Student: Which surface of the target does this binder cover? Here are the two starting sequences.
Target, a LysM domain-containing protein from Gammaproteobacteria: MQNSNTSQQKISHIVKSGDTLWDIARKYKISTKQLAKWNGMAPGDMLHPGKTLVVWQESGVTSGVTKKLTYTVRNGDSLSLIASKFNVKVSDIGKWNSLNTKRYLQPGQKLKLYVDVTRLNASS
Starting binder, a minibinder of 64 residues: SPSPEDAAAIAEVMRIYLAHLKPEKRELFRRFWEDYKRRLGGKVAEQDIFLAMYDFNQKIAAAQ

In silico complex, binder last:
Amino acid sequence: MQNSNTSQQKISHIVKSGDTLWDIARKYKISTKQLAKWNGMAPGDMLHPGKTLVVWQESGVTSGVTKKLTYTVRNGDSLSLIASKFNVKVSDIGKWNSLNTKRYLQPGQKLKLYVDVTRLNASS
Amino acid sequence: SPSPEDAAAIAEVMRIYLAHLKPEKRELFRRFWEDYKRRLGGKVAEQDIFLAMYDFNQKIAAAQ
């Protein structure tokens, strides 16, 4: 129910392999329940790659865009270094990936990161 | 070279990053990114543009 003076833009999001409603809702800064409702789904419903979801967002600005990235760990990486590079918290990386022990971060290991693209440019 | 999916994602990230970058640094980043891709030897993934942006920001900060 968004009848305030804000305009909304219809965005068609194509589901990628491994996406969840939570992932997509976070990307567009909307609730999972709201996204599901717009698409005739329950919040826990499975998403099939290639499906198009309708997202309603305020028009004119794409600020605060969070992207899901599957990051492949490289030699010399640590959670703190990765967190610094993507401007995320180490604790969030742990939560997103259900890390059992943080002493073993192996090259080739894949990590889910939720990165805000608009906040990667430094102060300059 | 990246997959079509990765190429689309990279283009989106590039557009957003350049829009928030000062105009005088935009061409610098474009050239930096082309060189970065060359050094990767043709295997370019979405994560690589994020890593290139980090390295570029560090390079610009050090030059100031």
């Amino acid at each position: 129910m968004q009848n305030s003076n804000t305009s909304q833009q219809k965005i068609s999001h194509i589901v990628k392999s491994g996406d969840t409603l939570w992932d997509i809702a976070r990307k567009y800064k909307i609730s999972t329940k709201q996204l599901a409702k717009w698409n005739g789904m329950a919040p826990g419903d499975m998403l099939h790659p290639g499906k198009t979801l309708v997202v309603w967002q305020e028009s004119g600005v794409t600020s605060g865009v969070t992207k899901k990235l599957t990051y492949t760990v490289r030699n010399g990486d640590s959670l703190s270094l990765i967190a610094s590079k993507f401007n995320v918290k180490v604790s969030d990386i742990g939560k997103w990936n259900s890390l059992n022990t943080k002493r073993y971060l192996q090259p080739g290991q894949k990590l889910k990161l939720y990165v805000d693209v608009t906040r990667l440019n430094a102060s300059s | 070279s990246p997959s079509p999916e990765d190429a689309a994602a990279i283009a989106e990230v590039m557009r957003i990053y350049l829009a928030h970058l000062k105009p005088e640094k935009r061409e610098l980043f474009r050239r930096f990114w082309e060189d970065y891709k060359r050094r990767l030897g043709g295997k370019v993934a979405e994560q690589d543009i994020f890593l290139a942006m980090y390295d570029f920001n560090q390079k610009i900060a050090a030059a100031q």

Tutor: It covers a mostly greasy patch with a charged rim. The target's Leu69, Val115 and Val117 lie on strands, Phe86 comes from a helix, and Leu120 sits in a loop beside Asn121. Around them are Lys67, Lys85 and Arg74, all positively charged. The binder meets this patch with helix 1 and helix 3. All the structures here, and every gain, loss or tie I describe, are calculated, not measured at the bench.

Student: The first step is F50Y. Phe50 is on helix 3 and touches the target's Leu69, Phe86, Val115, Val117 and Leu120. What does the mutation do?

Tutor: It is predicted to improve binding, so Y50 joins the parent sequence. Tyr50 touches the same five residues, so its own contacts don't explain the gain. Nearby, Gln47 gains Thr72, while Val13 loses Lys67 and Glu46 loses its salt bridge with Lys67. The ring is kept and a hydroxyl added, which perhaps suits a pocket with polar surroundings.

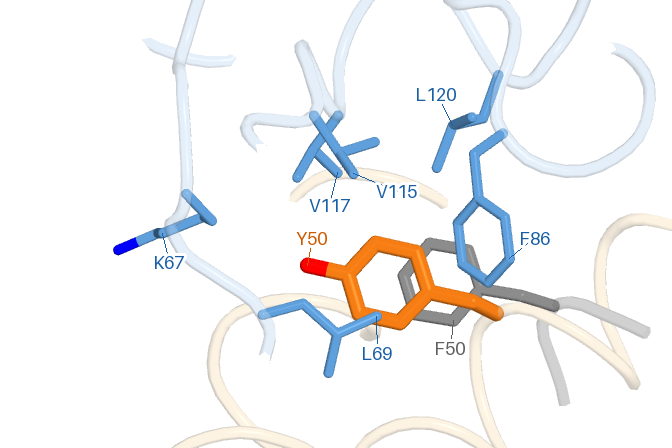
F50Y in close-up, with the old side chain gray, the new one orange and the target's Lys67, Leu69, Phe86, Val115, Val117 and Leu120 blue. The close-ups each come from a single predicted structure, whose polar contacts are dashed; the description keeps to bonds found in a majority of the models.

Student: Next comes a group, Y17F/L18E/L21F/M53L. On helix 1, Tyr17 touches the target's Asn121 and Leu18 touches nothing steadily. Leu21, in the loop after it, grazes Asn121, and Met53 on helix 3 grazes Leu120.

Tutor: Predicted binding is essentially unchanged, and the parent sequence stays as it was. Phe17 now reaches Val117 and Leu120, Phe21 rests on Asn121 and Leu53 on Leu120, while Glu18 touches nothing. But Val13 loses Val117, Ile16 loses Val65, and His20 loses its backbone hydrogen bond to Asn121. The gains and losses may cancel, though the group can't be split into single effects.

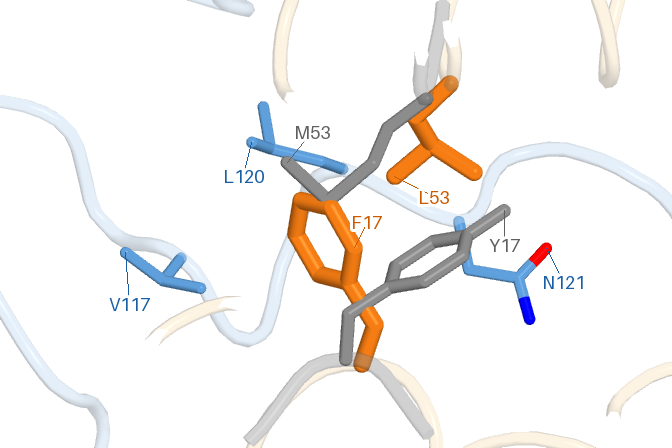
Y17F and M53L in close-up, with the target's Val117, Leu120 and Asn121.

Student: R15S swaps a long, charged side chain on helix 1 for a small polar one. Arg15 has no steady contact with the target. Does it matter?

Tutor: The modelled interaction holds level, so the mutation is not carried forward. Ser15 has no steady contact either. With nothing gained or lost at the interface, a neutral result is what one would expect.

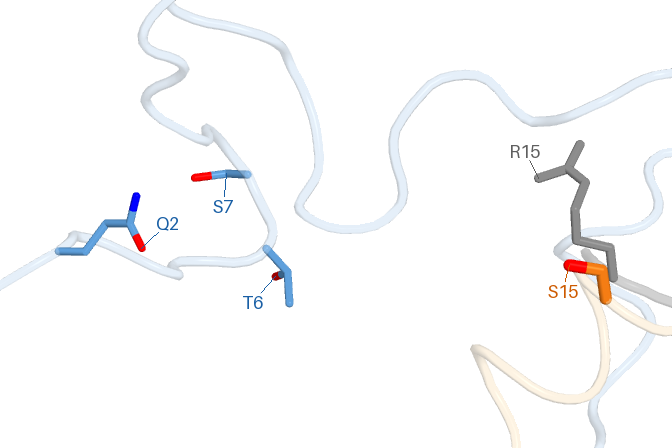
R15S in close-up, with the target's Gln2, Thr6 and Ser7.

Student: L51I looks gentle, since both side chains are greasy and equal in size. Leu51, on helix 3, touches the target's Tyr71, Arg74 and Phe86.

Tutor: Even so, predicted binding is weaker, and Leu51 stays. Ile51 keeps Arg74 but loses both aromatic neighbors, Tyr71 and Phe86. The two side chains branch at different points, so the likely reason is shape: isoleucine doesn't fill the same space.

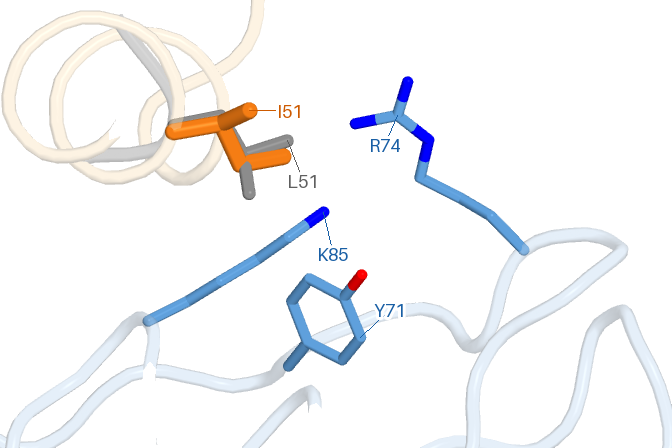
L51I in close-up, with the old binder laid onto the new pose and the target's Tyr71, Arg74 and Lys85.

Student: Then Y50E puts a negative charge where Tyr50 touches Leu69, Phe86, Val115, Val117 and Leu120.

Tutor: This mutation is predicted to impair binding severely, and it is dropped. The model no longer places the binder reliably, so Glu50's contacts can't be read. A plausible reason is that a charged side chain pays heavily to be buried among greasy residues, and it also lacks the aromatic ring.

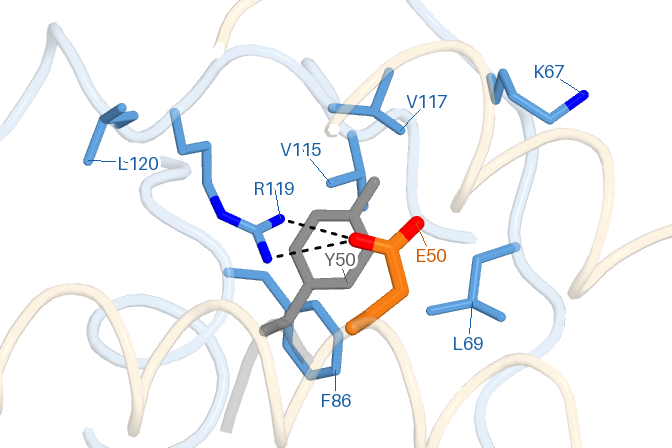
Y50E in close-up, with the target's Lys67, Leu69, Phe86, Val115, Val117, Arg119 and Leu120.

Student: Q47N keeps the same amide group on a shorter side chain. Gln47, on helix 3, touches the target's Leu69, Tyr71 and Thr72, and its side chain hydrogen-bonds to the backbone of Thr72.

Tutor: The modelled interaction gets much weaker, so Gln47 remains. Asn47 still makes a hydrogen bond, but to the backbone of Thr70, and its other contacts are gone. Val13 also loses Val117, and Glu46 loses Leu69. Asparagine is probably too short to bond and cover the strand as glutamine does.

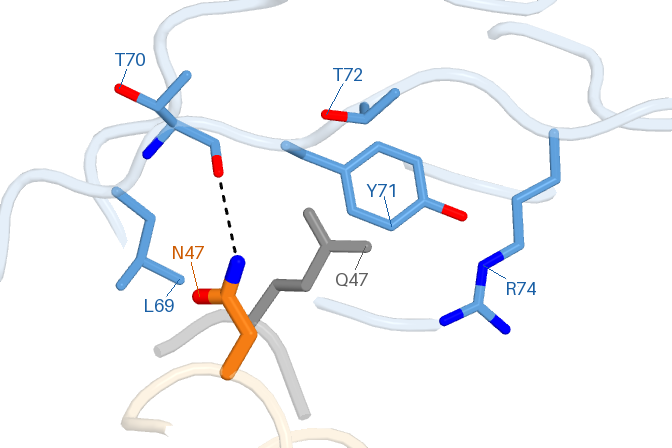
Q47N in close-up, with the target's Leu69, Thr70, Tyr71, Thr72 and Arg74.

Student: Q47L takes the other route at that position: similar length, but no amide. The starting contacts are the same, Leu69, Tyr71 and Thr72, plus the hydrogen bond to Thr72's backbone.

Tutor: Predicted binding is reduced, and the parent sequence is kept. Leu47 touches Tyr71 and Phe86 but has no hydrogen bond. Ile16 gains Thr118, while Leu51 loses Tyr71, Arg74 and Phe86. Leucine can't replace the polar bond, and it may also be taking space that Leu51 was using.

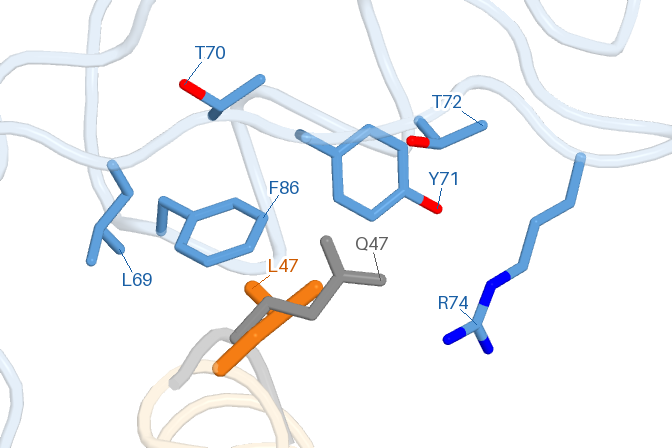
Q47L in close-up, with the target's Leu69, Thr70, Tyr71, Thr72, Arg74 and Phe86.

Student: The next step is another group, L18K/R30K/Q47E/Y50W. Leu18 on helix 1 and Arg30 on helix 2 have no steady contact. Gln47 has the contacts we've just discussed, and Tyr50 sits in the greasy pocket.

Tutor: Predicted binding is far weaker, and none of the four is kept. The binder has no trustworthy placement, so no new contacts can be described. Q47E and Y50W both alter residues at the heart of the interface: one swaps a neutral amide for a charge, the other brings a bulkier ring. Either could be responsible, and the group doesn't say which.

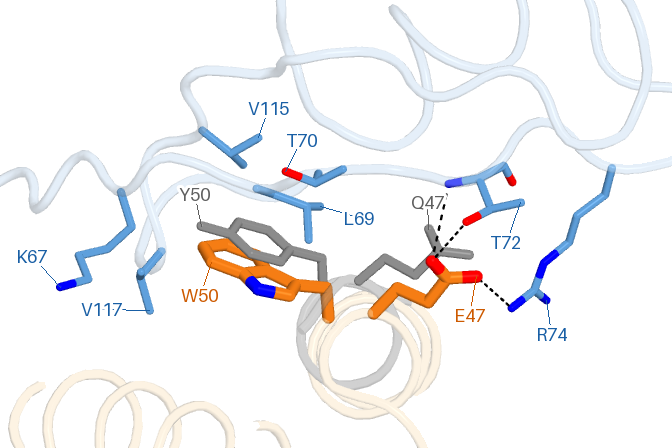
Y50W and Q47E in close-up, with the target's Lys67, Leu69, Thr70, Thr72, Arg74, Val115 and Val117.

Student: H20L/K43D/A45L/M53A also changes four places. His20, on helix 1, touches the target's Thr118 and makes a backbone hydrogen bond to Asn121. Lys43 and Ala45, in a loop, touch nothing steadily, and Met53 only grazes Leu120.

Tutor: Here predicted binding is improved, and all four mutations enter the parent sequence. Leu20 touches Thr118 and Asn121, though its backbone hydrogen bond is not seen in this model. Leu45 skims Thr72 and Arg74, while Asp43 and Ala53 make no steady contact. Elsewhere, Asp48 forms a salt bridge with Arg74, Val13 regains Lys67, and Leu51 trades Arg74 for Lys85. Swapping a lysine for an aspartate may suit a positively charged rim, but the gain belongs to the group.

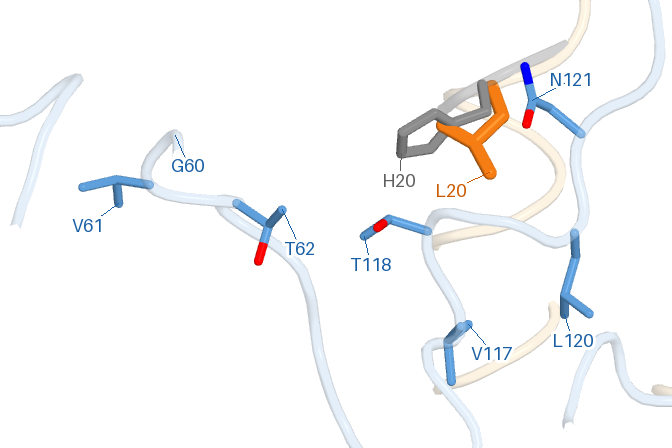
H20L in close-up, with the target's Gly60, Val61, Thr62, Val117, Thr118, Leu120 and Asn121.

Student: F32Y is on helix 2, where Phe32 has no steady contact with the target.

Tutor: The prediction barely moves, and Phe32 stays. Tyr32 has no contact either. The added hydroxyl evidently doesn't upset the model, and it sits too far from the target to help directly.

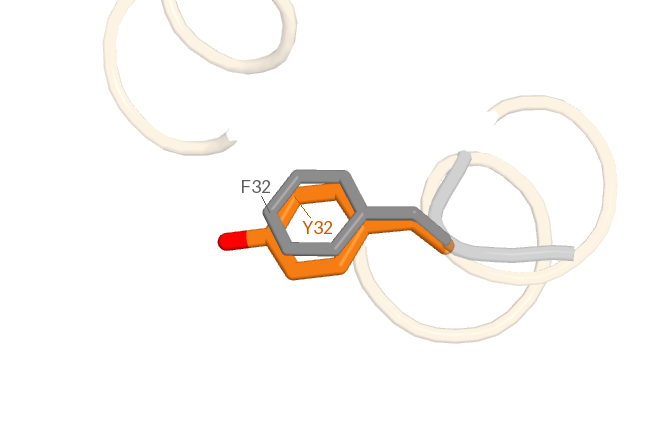
F32Y in close-up, with no target residue near enough to be drawn.

Student: L45V trims the new loop residue. Leu45 lightly touches the target's Thr72 and Arg74.

Tutor: Predicted binding is about the same, so Leu45 is retained. The smaller Val45 loses its steady contact, and Leu51 loses Lys85. Since Leu45's touch was so slight, little seems to depend on it.

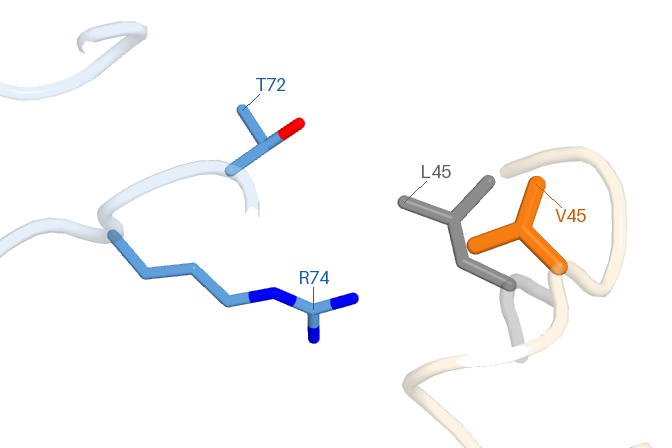
L45V in close-up, with the target's Thr72 and Arg74.

Student: Q47L comes back, now in the new parent sequence. Gln47 again touches Leu69, Tyr71 and Thr72 and hydrogen-bonds to Thr72's backbone.

Tutor: The modelled interaction becomes much weaker, and the mutation is rejected. Leu47 keeps only Tyr71. Tyr54 gains Ser84, but Val13 loses Lys67 and Leu20 loses Asn121. The lost amide again looks like the likeliest cause.

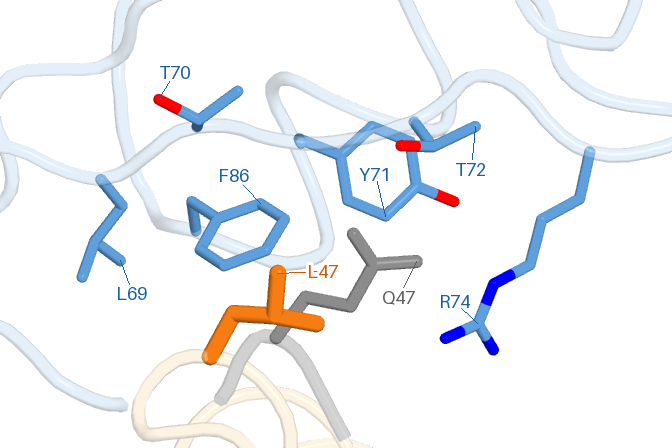
Q47L in the updated parent sequence, with the target's Leu69, Thr70, Tyr71, Thr72, Arg74 and Phe86.

Student: I16E puts a charge on helix 1. Ile16 touches the target's Val65 and Val117.

Tutor: This one makes no real difference to predicted binding, and Ile16 is kept. Glu16 holds on to Val117 and forms a salt bridge with Lys67, but Val65 is lost, and so is Val13's contact with Lys67. A favorable pairing of opposite charges probably makes up for the lost greasy contact.

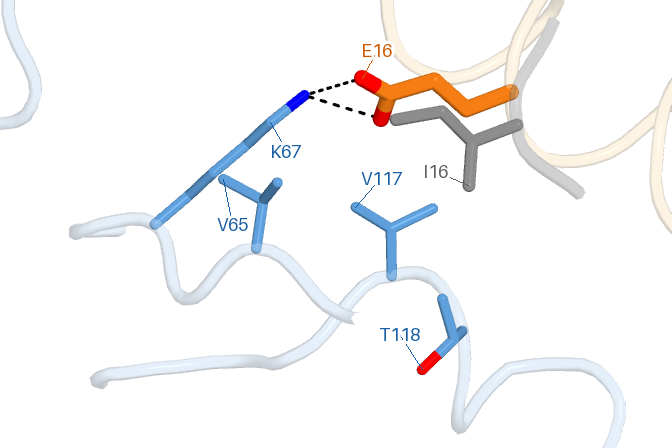
I16E in close-up, with the target's Val65, Lys67, Val117 and Thr118.

Student: V13W/K22L/E46Q/Y50M is another group. Val13 touches the target's Lys67, Lys22 in the loop touches nothing steadily, Glu46 on helix 3 touches Leu69, and Tyr50 fills the greasy pocket.

Tutor: The group is predicted to impair binding badly, and it is discarded. Trp13 spreads over Lys67, Val115, Val117 and Leu120, whereas Met50 keeps Leu69, Phe86 and Leu120 but loses both valines. Gln46 still touches Leu69, Leu22 touches nothing, and Tyr17 loses Leu120. The large tryptophan may be crowding the pocket, but the four effects can't be separated.

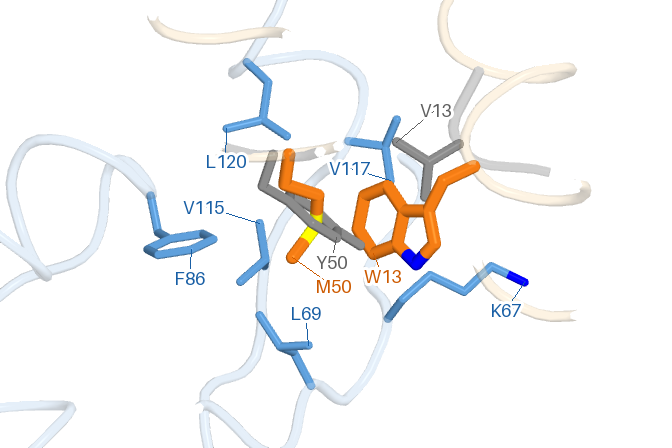
Y50M and V13W in close-up, with the target's Lys67, Leu69, Phe86, Val115, Val117 and Leu120.

Student: K22A removes a charge from that loop on its own. Lys22 makes no steady contact.

Tutor: Predicted binding stays level, and Lys22 remains. Ala22 touches nothing steadily either, so the interface has little reason to respond.

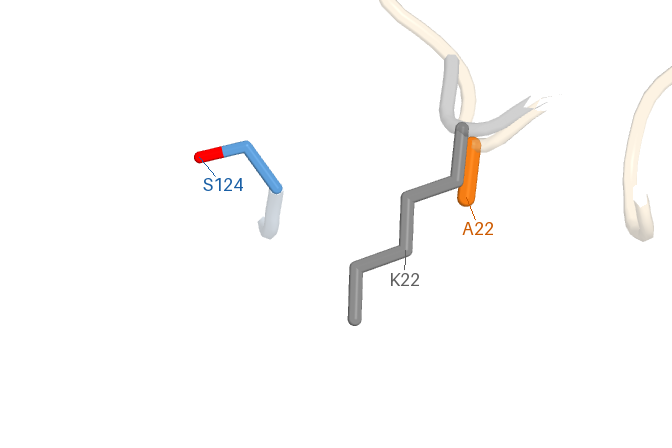
K22A in close-up, with the target's Ser124.

Student: V13I adds a single carbon on helix 1, where Val13 touches the target's Lys67.

Tutor: With it, predicted binding is stronger, and Ile13 enters the parent sequence. It keeps Lys67 and adds Val117. Leu20 also gains Leu120, and Asn57 gains Asn121. The slightly larger greasy side chain probably covers the patch better.

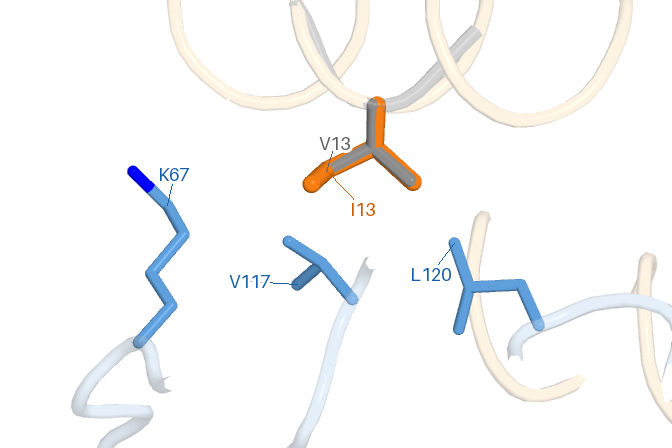
V13I in close-up, with the old binder laid onto the new pose and the target's Lys67, Val117 and Leu120.

Student: E46K reverses a charge on helix 3. Glu46 touches the target's Leu69 and lies near Lys67.

Tutor: The modelled interaction gets weaker, so Glu46 stays. Lys46 only skims Leu69, and Ile13 loses Lys67, though Leu51 picks up Arg74. Like charges repel, so a lysine beside the target's Lys67 is a poor match.

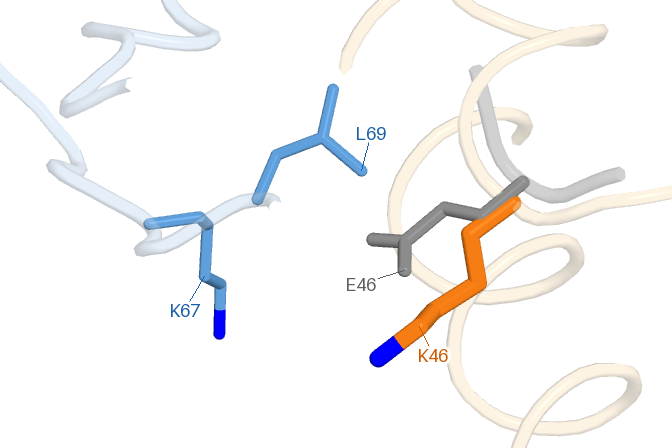
E46K in close-up, with the target's Lys67 and Leu69.

Student: Q47L is tried once more, with Ile13 now in place. Gln47 has the same contacts and the same hydrogen bond as before.

Tutor: Predicted binding drops sharply, and Gln47 is kept. The whole binder shifts, leaving Leu47 only a light touch on Thr70 and Arg74. Tyr54 gains Ser84, but Ile13 loses Lys67, Tyr17 loses Asn121 and Leu20 loses Leu120. Losing the amide's hydrogen bond fits this result too.

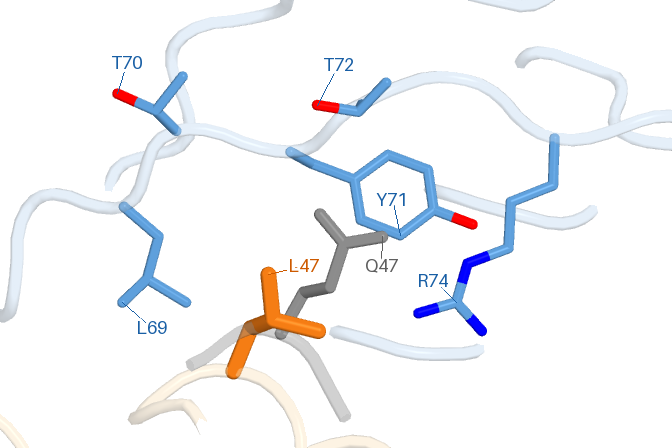
Q47L in the parent sequence carrying Ile13, with the target's Leu69, Thr70, Tyr71, Thr72 and Arg74.

Student: L20H restores the original histidine. Leu20 touches the target's Leu120 and Asn121 and makes a backbone hydrogen bond to Asn121.

Tutor: Predicted binding is reduced, and Leu20 stays. His20 keeps the backbone bond but touches Thr118 instead of Leu120 and Asn121. Glu12 gains contact with Lys67 and Ile16 with Thr118, while Ile13 loses Lys67. A greasy side chain probably suits Leu120 better than a polar ring. It also suggests that Leu20 contributed to the gain of its earlier group.

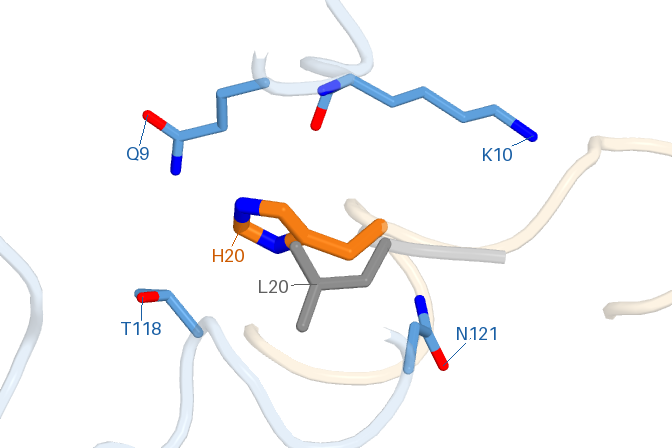
L20H in close-up, with the old binder laid onto the new pose and the target's Gln9, Lys10, Thr118 and Asn121.

Student: So which design finishes on top?

Tutor: The parent sequence carrying V13I. Against the starting binder it has V13I/H20L/K43D/A45L/F50Y/M53A, and its predicted binding is far stronger.
Final binder: SPSPEDAAAIAEIMRIYLALLKPEKRELFRRFWEDYKRRLGGDVLEQDIYLAAYDFNQKIAAAQ

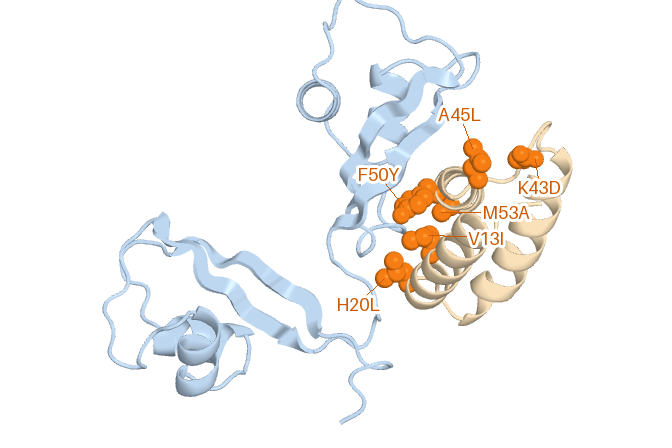
The whole final complex, with the target pale blue, the binder pale orange and the side chains that differ from the start shown as orange spheres.

Student: What does this target want from a binder?

Tutor: On helix 3, the predictions favor an aromatic side chain at position 50, with tyrosine ahead of phenylalanine, and a charge there is to be avoided. Tryptophan and methionine appear only in groups that fail, so their own effects remain open. Position 47 needs glutamine's length and its amide together: asparagine and leucine each fall short. Position 51 favors leucine over isoleucine, and position 46 favors glutamate over lysine.

On helix 1, the predictions favor greasy side chains facing Val117 and Leu120: isoleucine over valine at position 13, and leucine over histidine at position 20. Position 16 tolerates either isoleucine or glutamate. Around the rim, negative charges suit the target's lysines and arginine, as in the modelled salt bridges from Glu12 to Lys67 and Asp48 to Arg74, although neither binder residue is ever mutated. The separate value of Asp43, Leu45 and Ala53 is unresolved. Positions 15, 22 and 32, which don't touch the target, offer little to gain.